The target is a glyoxalase/bleomycin resistance-like N-terminal domain-containing protein from Coniochaeta.

Target sequence: MASSPASTPSQQVHATPQTAQYHHPPTNSPAFMRISVRDLDRSQAFYSAVFGWRFMQPQPNFPRIFFTGGEVMGGLHLHNHAGIDTDSGDGAEDGTSRQRQTVVNFVLVDDVEETLEKARQNGGRVLVEKFTEGDHTELAEFEFEGVVMGVLRWLKS

Starting minibinder: MITPKELFKMLSGIDIDEEISEEELERLKRFLRRLFPKDVVEELVNLRNIKNAENGEEIAQELKEKMKKIVESPDYPGFFKGDLISLLSQ

A model of the two together, with the target as the first chain:
Amino acid sequence: MASSPASTPSQQVHATPQTAQYHHPPTNSPAFMRISVRDLDRSQAFYSAVFGWRFMQPQPNFPRIFFTGGEVMGGLHLHNHAGIDTDSGDGAEDGTSRQRQTVVNFVLVDDVEETLEKARQNGGRVLVEKFTEGDHTELAEFEFEGVVMGVLRWLKS
Amino acid sequence: MITPKELFKMLSGIDIDEEISEEELERLKRFLRRLFPKDVVEELVNLRNIKNAENGEEIAQELKEKMKKIVESPDYPGFFKGDLISLLSQ
């Protein structure tokens, strides 16, 4: 990895436009979280209350774009735009939307039990109560209207 | 004309009068730099310092137009071009 092979034409990347740089997360790292939801307003209210996520002003027919405070940005999208399971009665149960979610994001929080309580108070359902893994992390899981989220707290540095 | 408060909240989701820590502010800037270059993000954050200035609305309106031109550029590299054009055209 030469530090500057082509040099001249890419001046807007490193050395030249001191005012025109965008921030990109590292290559191959998660950069964007799309959450497919049943209702944009209820979901925005939930994640704002539980995680303190901040949202850009809503626009009709666009996703609800949010800031997590970390490297990952995200957007809430209506579930049925992508062929949500309105006709899929073949799930093991009515809550089959959880089984389609094969990746669970764990959000780092300051207090797992407090976060679970916020989730309950805002219509979430706890799936896995707080537990300790080894002596270094606390973990839990909840869902809101079919979307599963984990929460995590470091116990040690 | 858009006010500093309106423009800041439009893009950040934060009330301009809200106290936020330096850590939170730096995180907000990193997020906004996904959408806009560094100097523009600094101008947006600076709206907090000029929210009561006589020419605050002029500054906010000029920044909004600058942001719109950036997003409308064919070379715009950021996320959500369509959403941002819609938002900044209000």
């Amino acid at each position: 990895m030469a530090s500057s092979p082509a040099s001249t034409p890419s001046q807007q990347v490193h050395a030249t436009p001191q005012t025109a740089q965008y921030h990109h997360p590292p290559t191959n790292s998660p950069a964007f979280m799309r959450i497919s939801v049943r209702d944009l307003d209820r979901s925005q209210a939930f994640y704002s209350a539980v995680f303190g996520w901040r949202f850009m002003q809503p626009q009709p027919n666009f996703p609800r774009i949010f800031f997590t405070g970390g490297e990952v940005m995200g957007g809430l999208h209506l579930h049925n735009h992508a062929g949500i399971d309105t006709d899929s009665g073949d799930g093991a149960e009515d809550g089959t939307s959880r089984q389609r979610q094969t990746v669970v994001n764990f959000v780092l929080v300051d207090d797992v039990e407090e976060t679970l309580e916020k989730a309950r108070q805002n219509g979430g359902r706890v799936l896995v109560e707080k537990f300790t893994e080894g002596d270094h992390t606390e973990l839990a899981e909840f869902e809101f209207e079919g979307v599963v989220m984990g929460v995590l707290r470091w116990l040690k540095s | 004309m858009i006010t500093p408060k309106e423009l800041f909240k439009m893009l950040s989701g934060i009330d301009i009068d809200e106290e936020i820590s330096e850590e939170e502010l730096e995180r907000l800037k990193r997020f906004l730099r996904r959408l806009f270059p560094k100097d523009v993000v600094e101008e947006l954050v600076n709206l907090r310092n000029i929210k009561n200035a006589e020419n605050g609305e002029e500054i906010a309106q000029e920044l909004k137009e600058k942001m719109k031109k950036i997003v409308e550029s064919p070379d715009y590299p950021g996320f959500f071009k369509g959403d941002l054009i819609s938002l900044l055209s209000q």

Every structure and outcome here comes from a computational prediction, with nothing measured in an assay.

## Design 1: R27K, F36Y, Y76H, L87F

Together, R27K, F36Y, Y76H and L87F were predicted to diminish binding. The binder's K27 and Y36 behaved much like their predecessors, but H76 only grazed the target's Y22, where tyrosine had packed. In helix 5, F87 traded the target's Q57 for F62. The binder also lost M10's packing on target Q57 and S86's hydrogen bond to target Q59. Any of these losses could have mattered, and the starting design remained the incumbent.

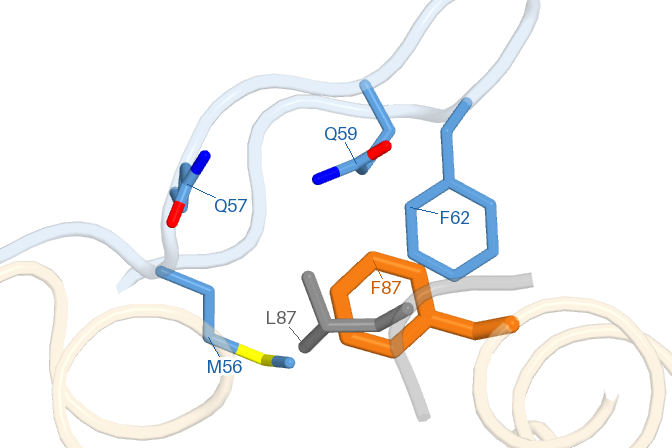
L87F near the target's M56, Q57, Q59 and F62, with the old side chain gray, the new one orange and target residues blue. Here and below, any dashes link polar atoms that lie close in one sampled model; some don't hold up in repeat predictions, and the text doesn't count them.

## Design 2: I14T

The loop mutation I14T was predicted to boost binding. Isoleucine had simply packed against the target's R54, while threonine kept that packing and added a hydrogen bond. Its hydroxyl probably suits arginine's charged end better than a hydrocarbon does. Although the binder's F79 lost its packing on target M73, this design became the incumbent.

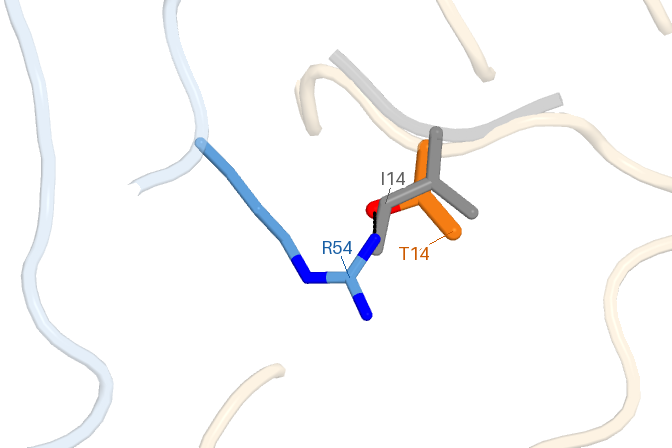
I14T beside the target's R54.

## Design 3: R33M, F36N, K38R, I70L

Combining R33M, F36N, K38R and I70L sharply diminished predicted binding, and the incumbent stayed. The binder's R33 and K38 had hydrogen-bonded to the target backbone at A20, Q21 and H23, while F36 and I70 made only glancing contact. Methionine lacks arginine's side-chain hydrogen-bond donors, but with no reliable bound structure, the cause remained unclear.

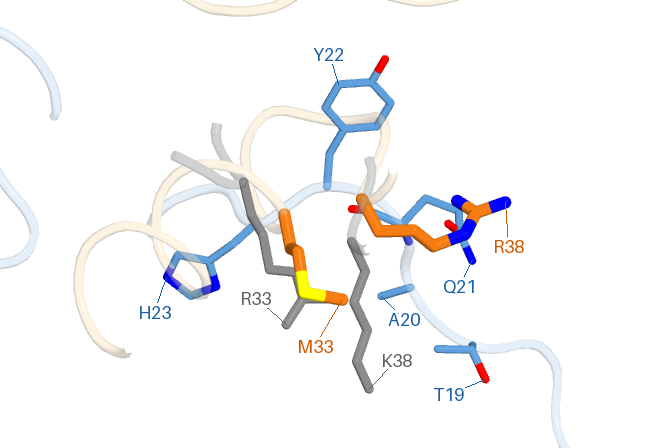
R33M and K38R, overlaid on the earlier design's pose, with target residues T19 through H23.

## Design 4: M10K, R33K, R34F, K66I

With M10K, R33K, R34F and K66I, predicted binding fell steeply, and all four were dropped. In helix 2, the binder's R34 had packed on the target's P25 and M73 while forming a salt bridge and a hydrogen bond with E71. Phenylalanine can supply only the packing, which made it one suspect. The model could not place this variant with confidence.

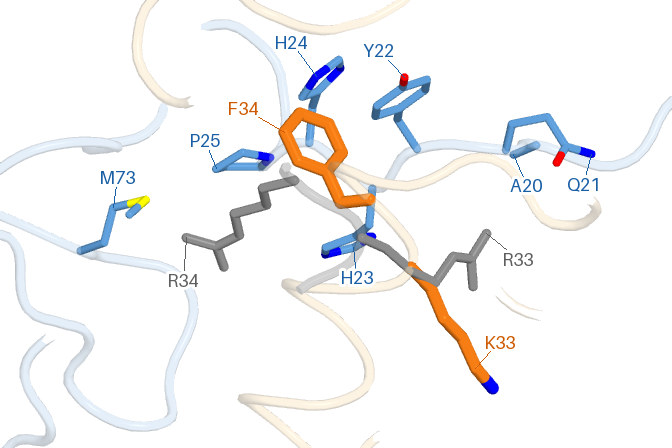
R34F and R33K, overlaid on the earlier design's pose, with the target's A20 through P25 and M73.

## Design 5: L87Q

On its own, L87Q was predicted to diminish binding. The helix 5 leucine had packed on the target's Q57 and Q59. Glutamine kept the Q59 contact but replaced the packing on Q57 with a hydrogen bond to its backbone. Nonpolar packing seems to be worth more here, even against polar residues, so the incumbent kept its leucine.

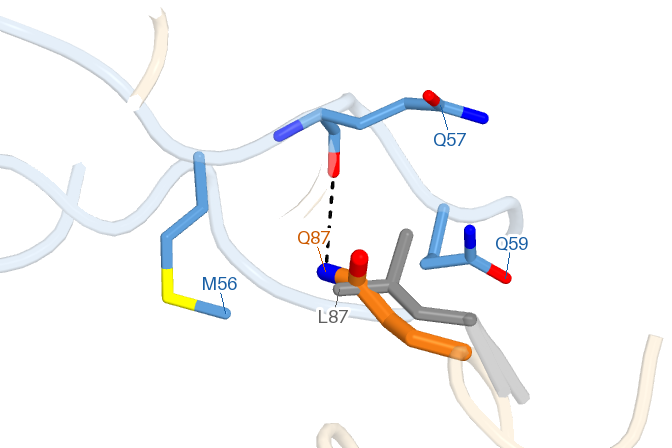
L87Q with the target's M56, Q57 and Q59.

## Design 6: G13I, K38D, Y76F, G82F

The set G13I, K38D, Y76F and G82F was predicted to diminish binding greatly and was discarded. The binder's G13 had brushed the target's R54 and F55, and its G82 had brushed F62. Bulky replacements may have crowded these spots, though K38D also reversed a charge beside target Q21. No dependable pose emerged to separate these possibilities.

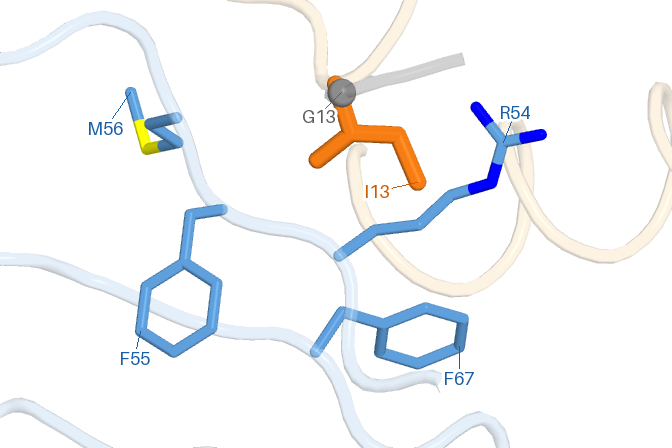
G13I with the target's R54, F55, M56 and F67.

## Design 7: M10N, S12L, R27Y, R34V

M10N, S12L, R27Y and R34V brought a large drop in predicted binding, leaving the incumbent in place. The binder's R27 had hydrogen-bonded to the backbone of target G69, and its R34 had paired with target E71. Both positive charges were gone, and valine has little of arginine's reach. That could explain the lack of a settled complex, but the helix 1 mutations may also have contributed.

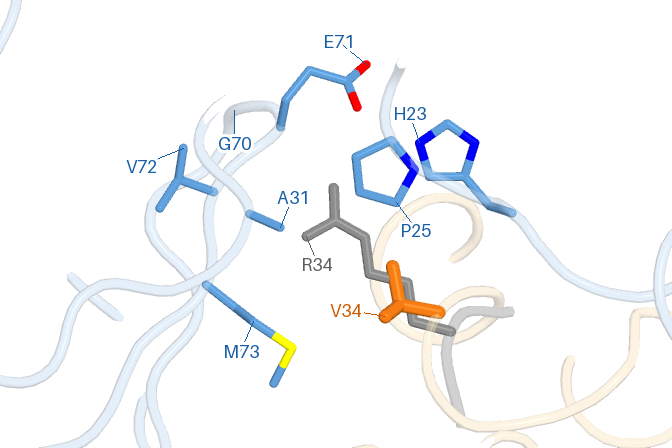
R34V among the target's H23, P25, A31 and G70 through M73.

## Design 8: R33F, R34Q, P37G, S86I

Predicted binding was far weaker with R33F, R34Q, P37G and S86I, and none was kept. Besides removing both arginines, the set replaced a rigid proline that had packed on the target's Q21 and Y22, and a serine that had hydrogen-bonded to its Q59. No trustworthy pose remained to show which loss counted most.

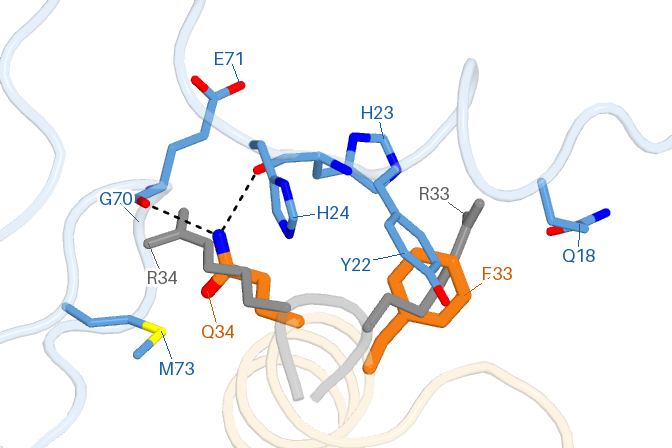
R34Q and R33F with the target's Q18, Y22, H23, H24, G70, E71 and M73.

## Design 9: S12L, T14F, E18D, R30Y

The incumbent also held against S12L, T14F, E18D and R30Y, which were predicted to diminish binding severely. The binder's T14 and E18 had engaged target R54 through a hydrogen bond and a salt bridge, and its R30 had bonded to target H23 and E71. Phenylalanine lacks the hydroxyl, aspartate is shorter than glutamate, and tyrosine is uncharged. Several polar pairings may have failed at once, though the binder's placement was too uncertain to tell.

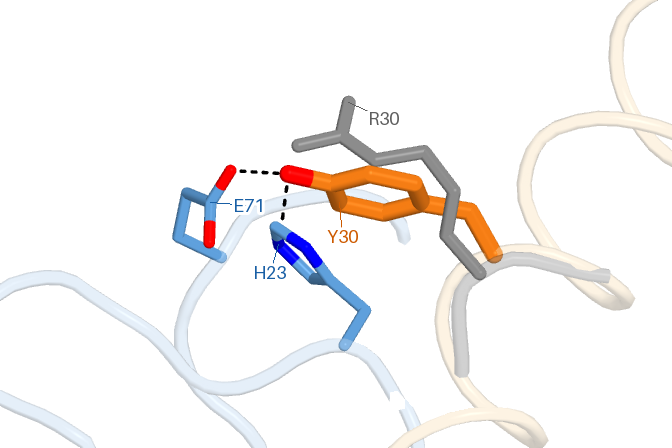
R30Y beside the target's H23 and E71.

## Design 10: L11Q

L11Q, in helix 1, was predicted to diminish binding and was not carried forward. Leucine had lightly touched the target's M56 and F67, whereas glutamine grazed only M56. Such faint contacts explain little, but a polar amide is plausibly a poor match for these greasy neighbors.

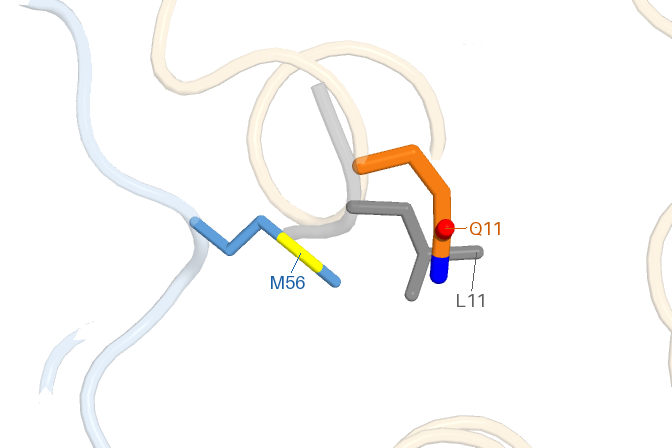
L11Q near the target's M56.

## Design 11: D83L

Predicted binding got a boost from D83L, which joined T14 in the new incumbent. The helix 5 aspartate had packed only on the target's F62, while leucine also reached Q59 and I65. Covering this largely hydrophobic patch is probably easier without a charge to bury. Elsewhere, the binder's R34 gained a hydrogen bond to the backbone of target A31 and its L35 packed on target M56, although its P77 slipped off target Y22.

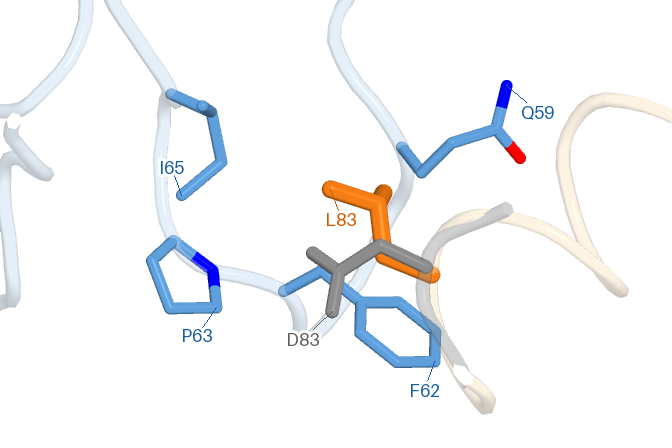
D83L with the target's Q59, F62, P63 and I65.

## Design 12: L11F, E26R, L35F, F80N

As a group, L11F, E26R, L35F and F80N were predicted to boost binding, and all four entered the incumbent. The binder's F11 packed on target M56, which leucine had only skimmed, and its F35 spanned target M56 and M73. Aromatic rings often sit well against methionine. Position 26 made no steady contact before or after, and N80 gave up phenylalanine's packing on the target's F32, I65 and M73.

The binder's F31 gained packing on target I65 and F66, and its P77 returned to target Y22, while its E24 lost a salt bridge to target R54. The hydrophobic center seems to have repacked favorably, but no single mutation can take the credit.

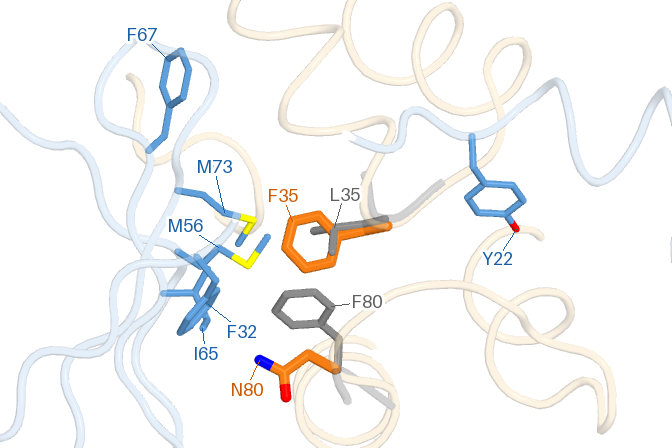
L35F and F80N with the target's Y22, F32, M56, I65, F67 and M73.

## Design 13: G13M

G13M was predicted to diminish binding, so glycine stayed. In this loop, methionine packed on the target's R54, F55, M56 and F67, far more than glycine had managed. However, the binder's M10 lost both its backbone hydrogen bond and its packing with target Q57, and its F11 came off target M56. The added bulk apparently displaced its neighbors, as G13I might also have done in design 6.

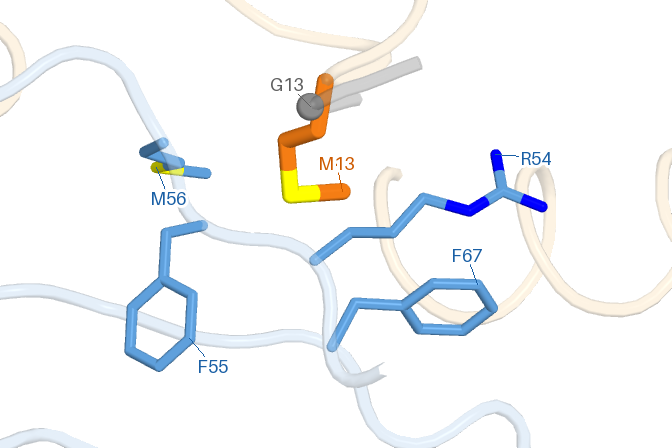
G13M with the target's R54, F55, M56 and F67.

## Design 14: M10K

M10K left predicted binding essentially unchanged, and the incumbent kept methionine. In helix 1, lysine preserved both the backbone hydrogen bond and the packing with target Q57, presumably because its long hydrocarbon stem can stand in for methionine. This suggests that M10K was not the main problem in design 4, although the background had since changed.

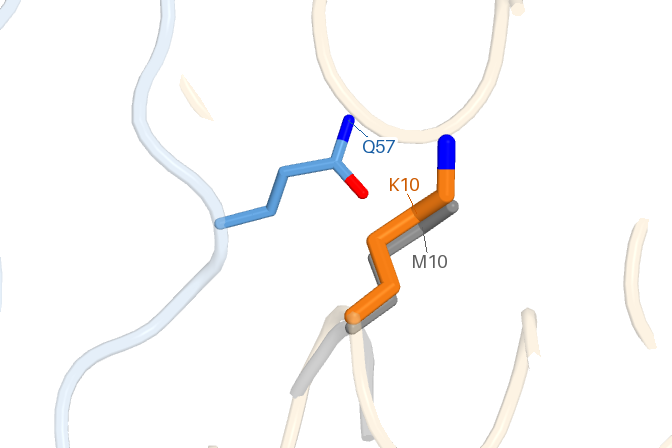
M10K beside the target's Q57.

## Design 15: F36R

The single mutation F36R was predicted to diminish binding drastically and was rejected. The model found no convincing complex, yet this loop phenylalanine had only brushed the target's Q21 and Y22, so its contacts do not explain the result. The ring may support the binder's own shape. That would fit the pose surviving with tyrosine in design 1 and vanishing with asparagine in design 3.

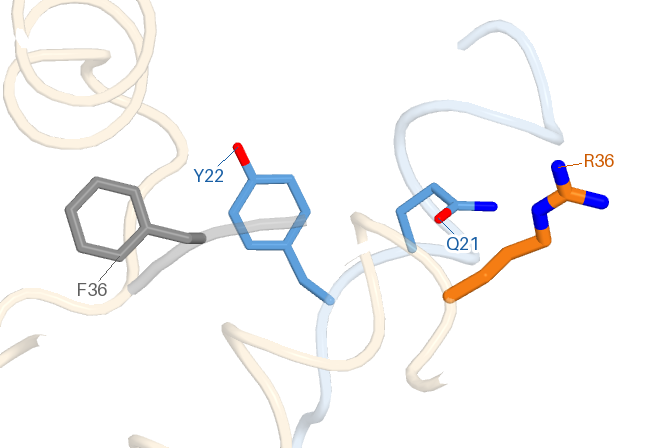
F36R, overlaid on the earlier design's pose, near the target's Q21 and Y22.

## Design 16: R34F, F36M, P37S, G82L

R34F, F36M, P37S and G82L greatly diminished predicted binding and were set aside. The binder's R34 had hydrogen-bonded to the target backbone at A31 and E71, which a phenylalanine side chain cannot do, and its P37 had rested on target Q21 and Y22. The ring at position 36 was gone too, leaving several possible reasons why no credible pose appeared.

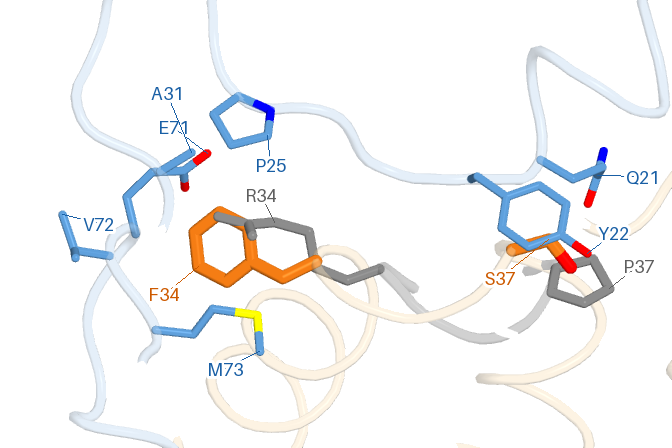
R34F and P37S, overlaid on the earlier design's pose, with the target's Q21, Y22, P25, A31 and E71 through M73.

## Design 17: M10F, L28Y, Y76D, L87Q

Binding was predicted to diminish steeply with M10F, L28Y, Y76D and L87Q, so the incumbent stood. All four binder positions had packed on the target: M10 on Q57, L28 on F67, Y76 on Y22, and L87 on Q57 and Q59. L87Q had already been unfavorable alone, but without a reliable structure, the share of the others was unknown.

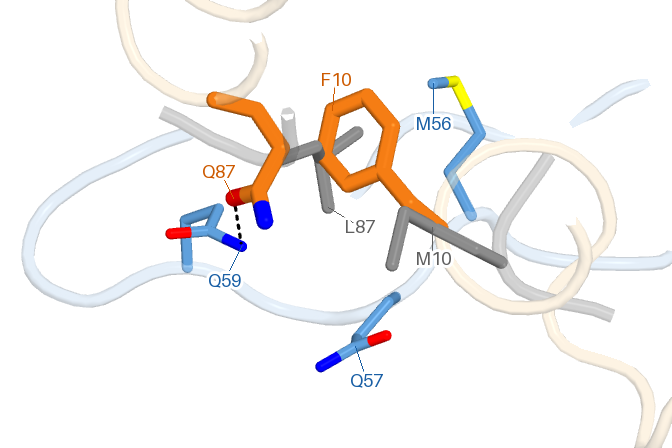
L87Q and M10F with the target's M56, Q57 and Q59.

## What the predictions favor

The best overall was design 12, carrying L11F, I14T, E26R, L35F, F80N and D83L. It had a confidently modeled interface and was predicted to bind far better than the start.

Final sequence: MITPKELFKMFSGTDIDEEISEEELRRLKRFLRRFFPKDVVEELVNLRNIKNAENGEEIAQELKEKMKKIVESPDYPGFNKGLLISLLSQ

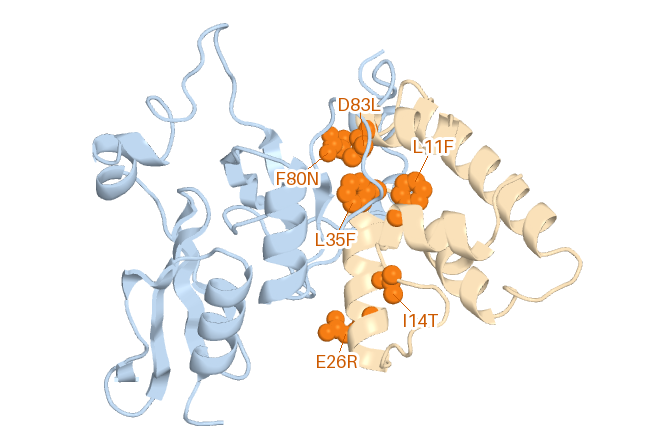
The final complex, with the target pale blue, the binder pale orange and the side chains that differ from the start as orange spheres.

The predictions favor hydrophobic cover for the target's M56, F62, I65, F67 and M73. The binder supplies it with phenylalanines at 11, 31, 35 and 79 and leucines at 28 and 83. Leucine is also preferred over glutamine at binder position 87, against the target's Q57 and Q59.

Around that center, the models favor matched polar groups. The binder's T14 and E18 meet target R54, and its S86 and Q90 hydrogen-bond to target Q59. Its arginines at 30, 33 and 34 engage the target's E71, H23 and nearby backbone. Every design that replaced one of these arginines lost its pose, though none was changed alone.

The predictions argue against aspartate at binder position 83, glutamine at 11, bulk at 13 and arginine in place of the ring at 36, while position 10 tolerates lysine. They also caution against judging a side chain only by its own contacts, since a residue that packs more can cost its neighbors their hold on the target.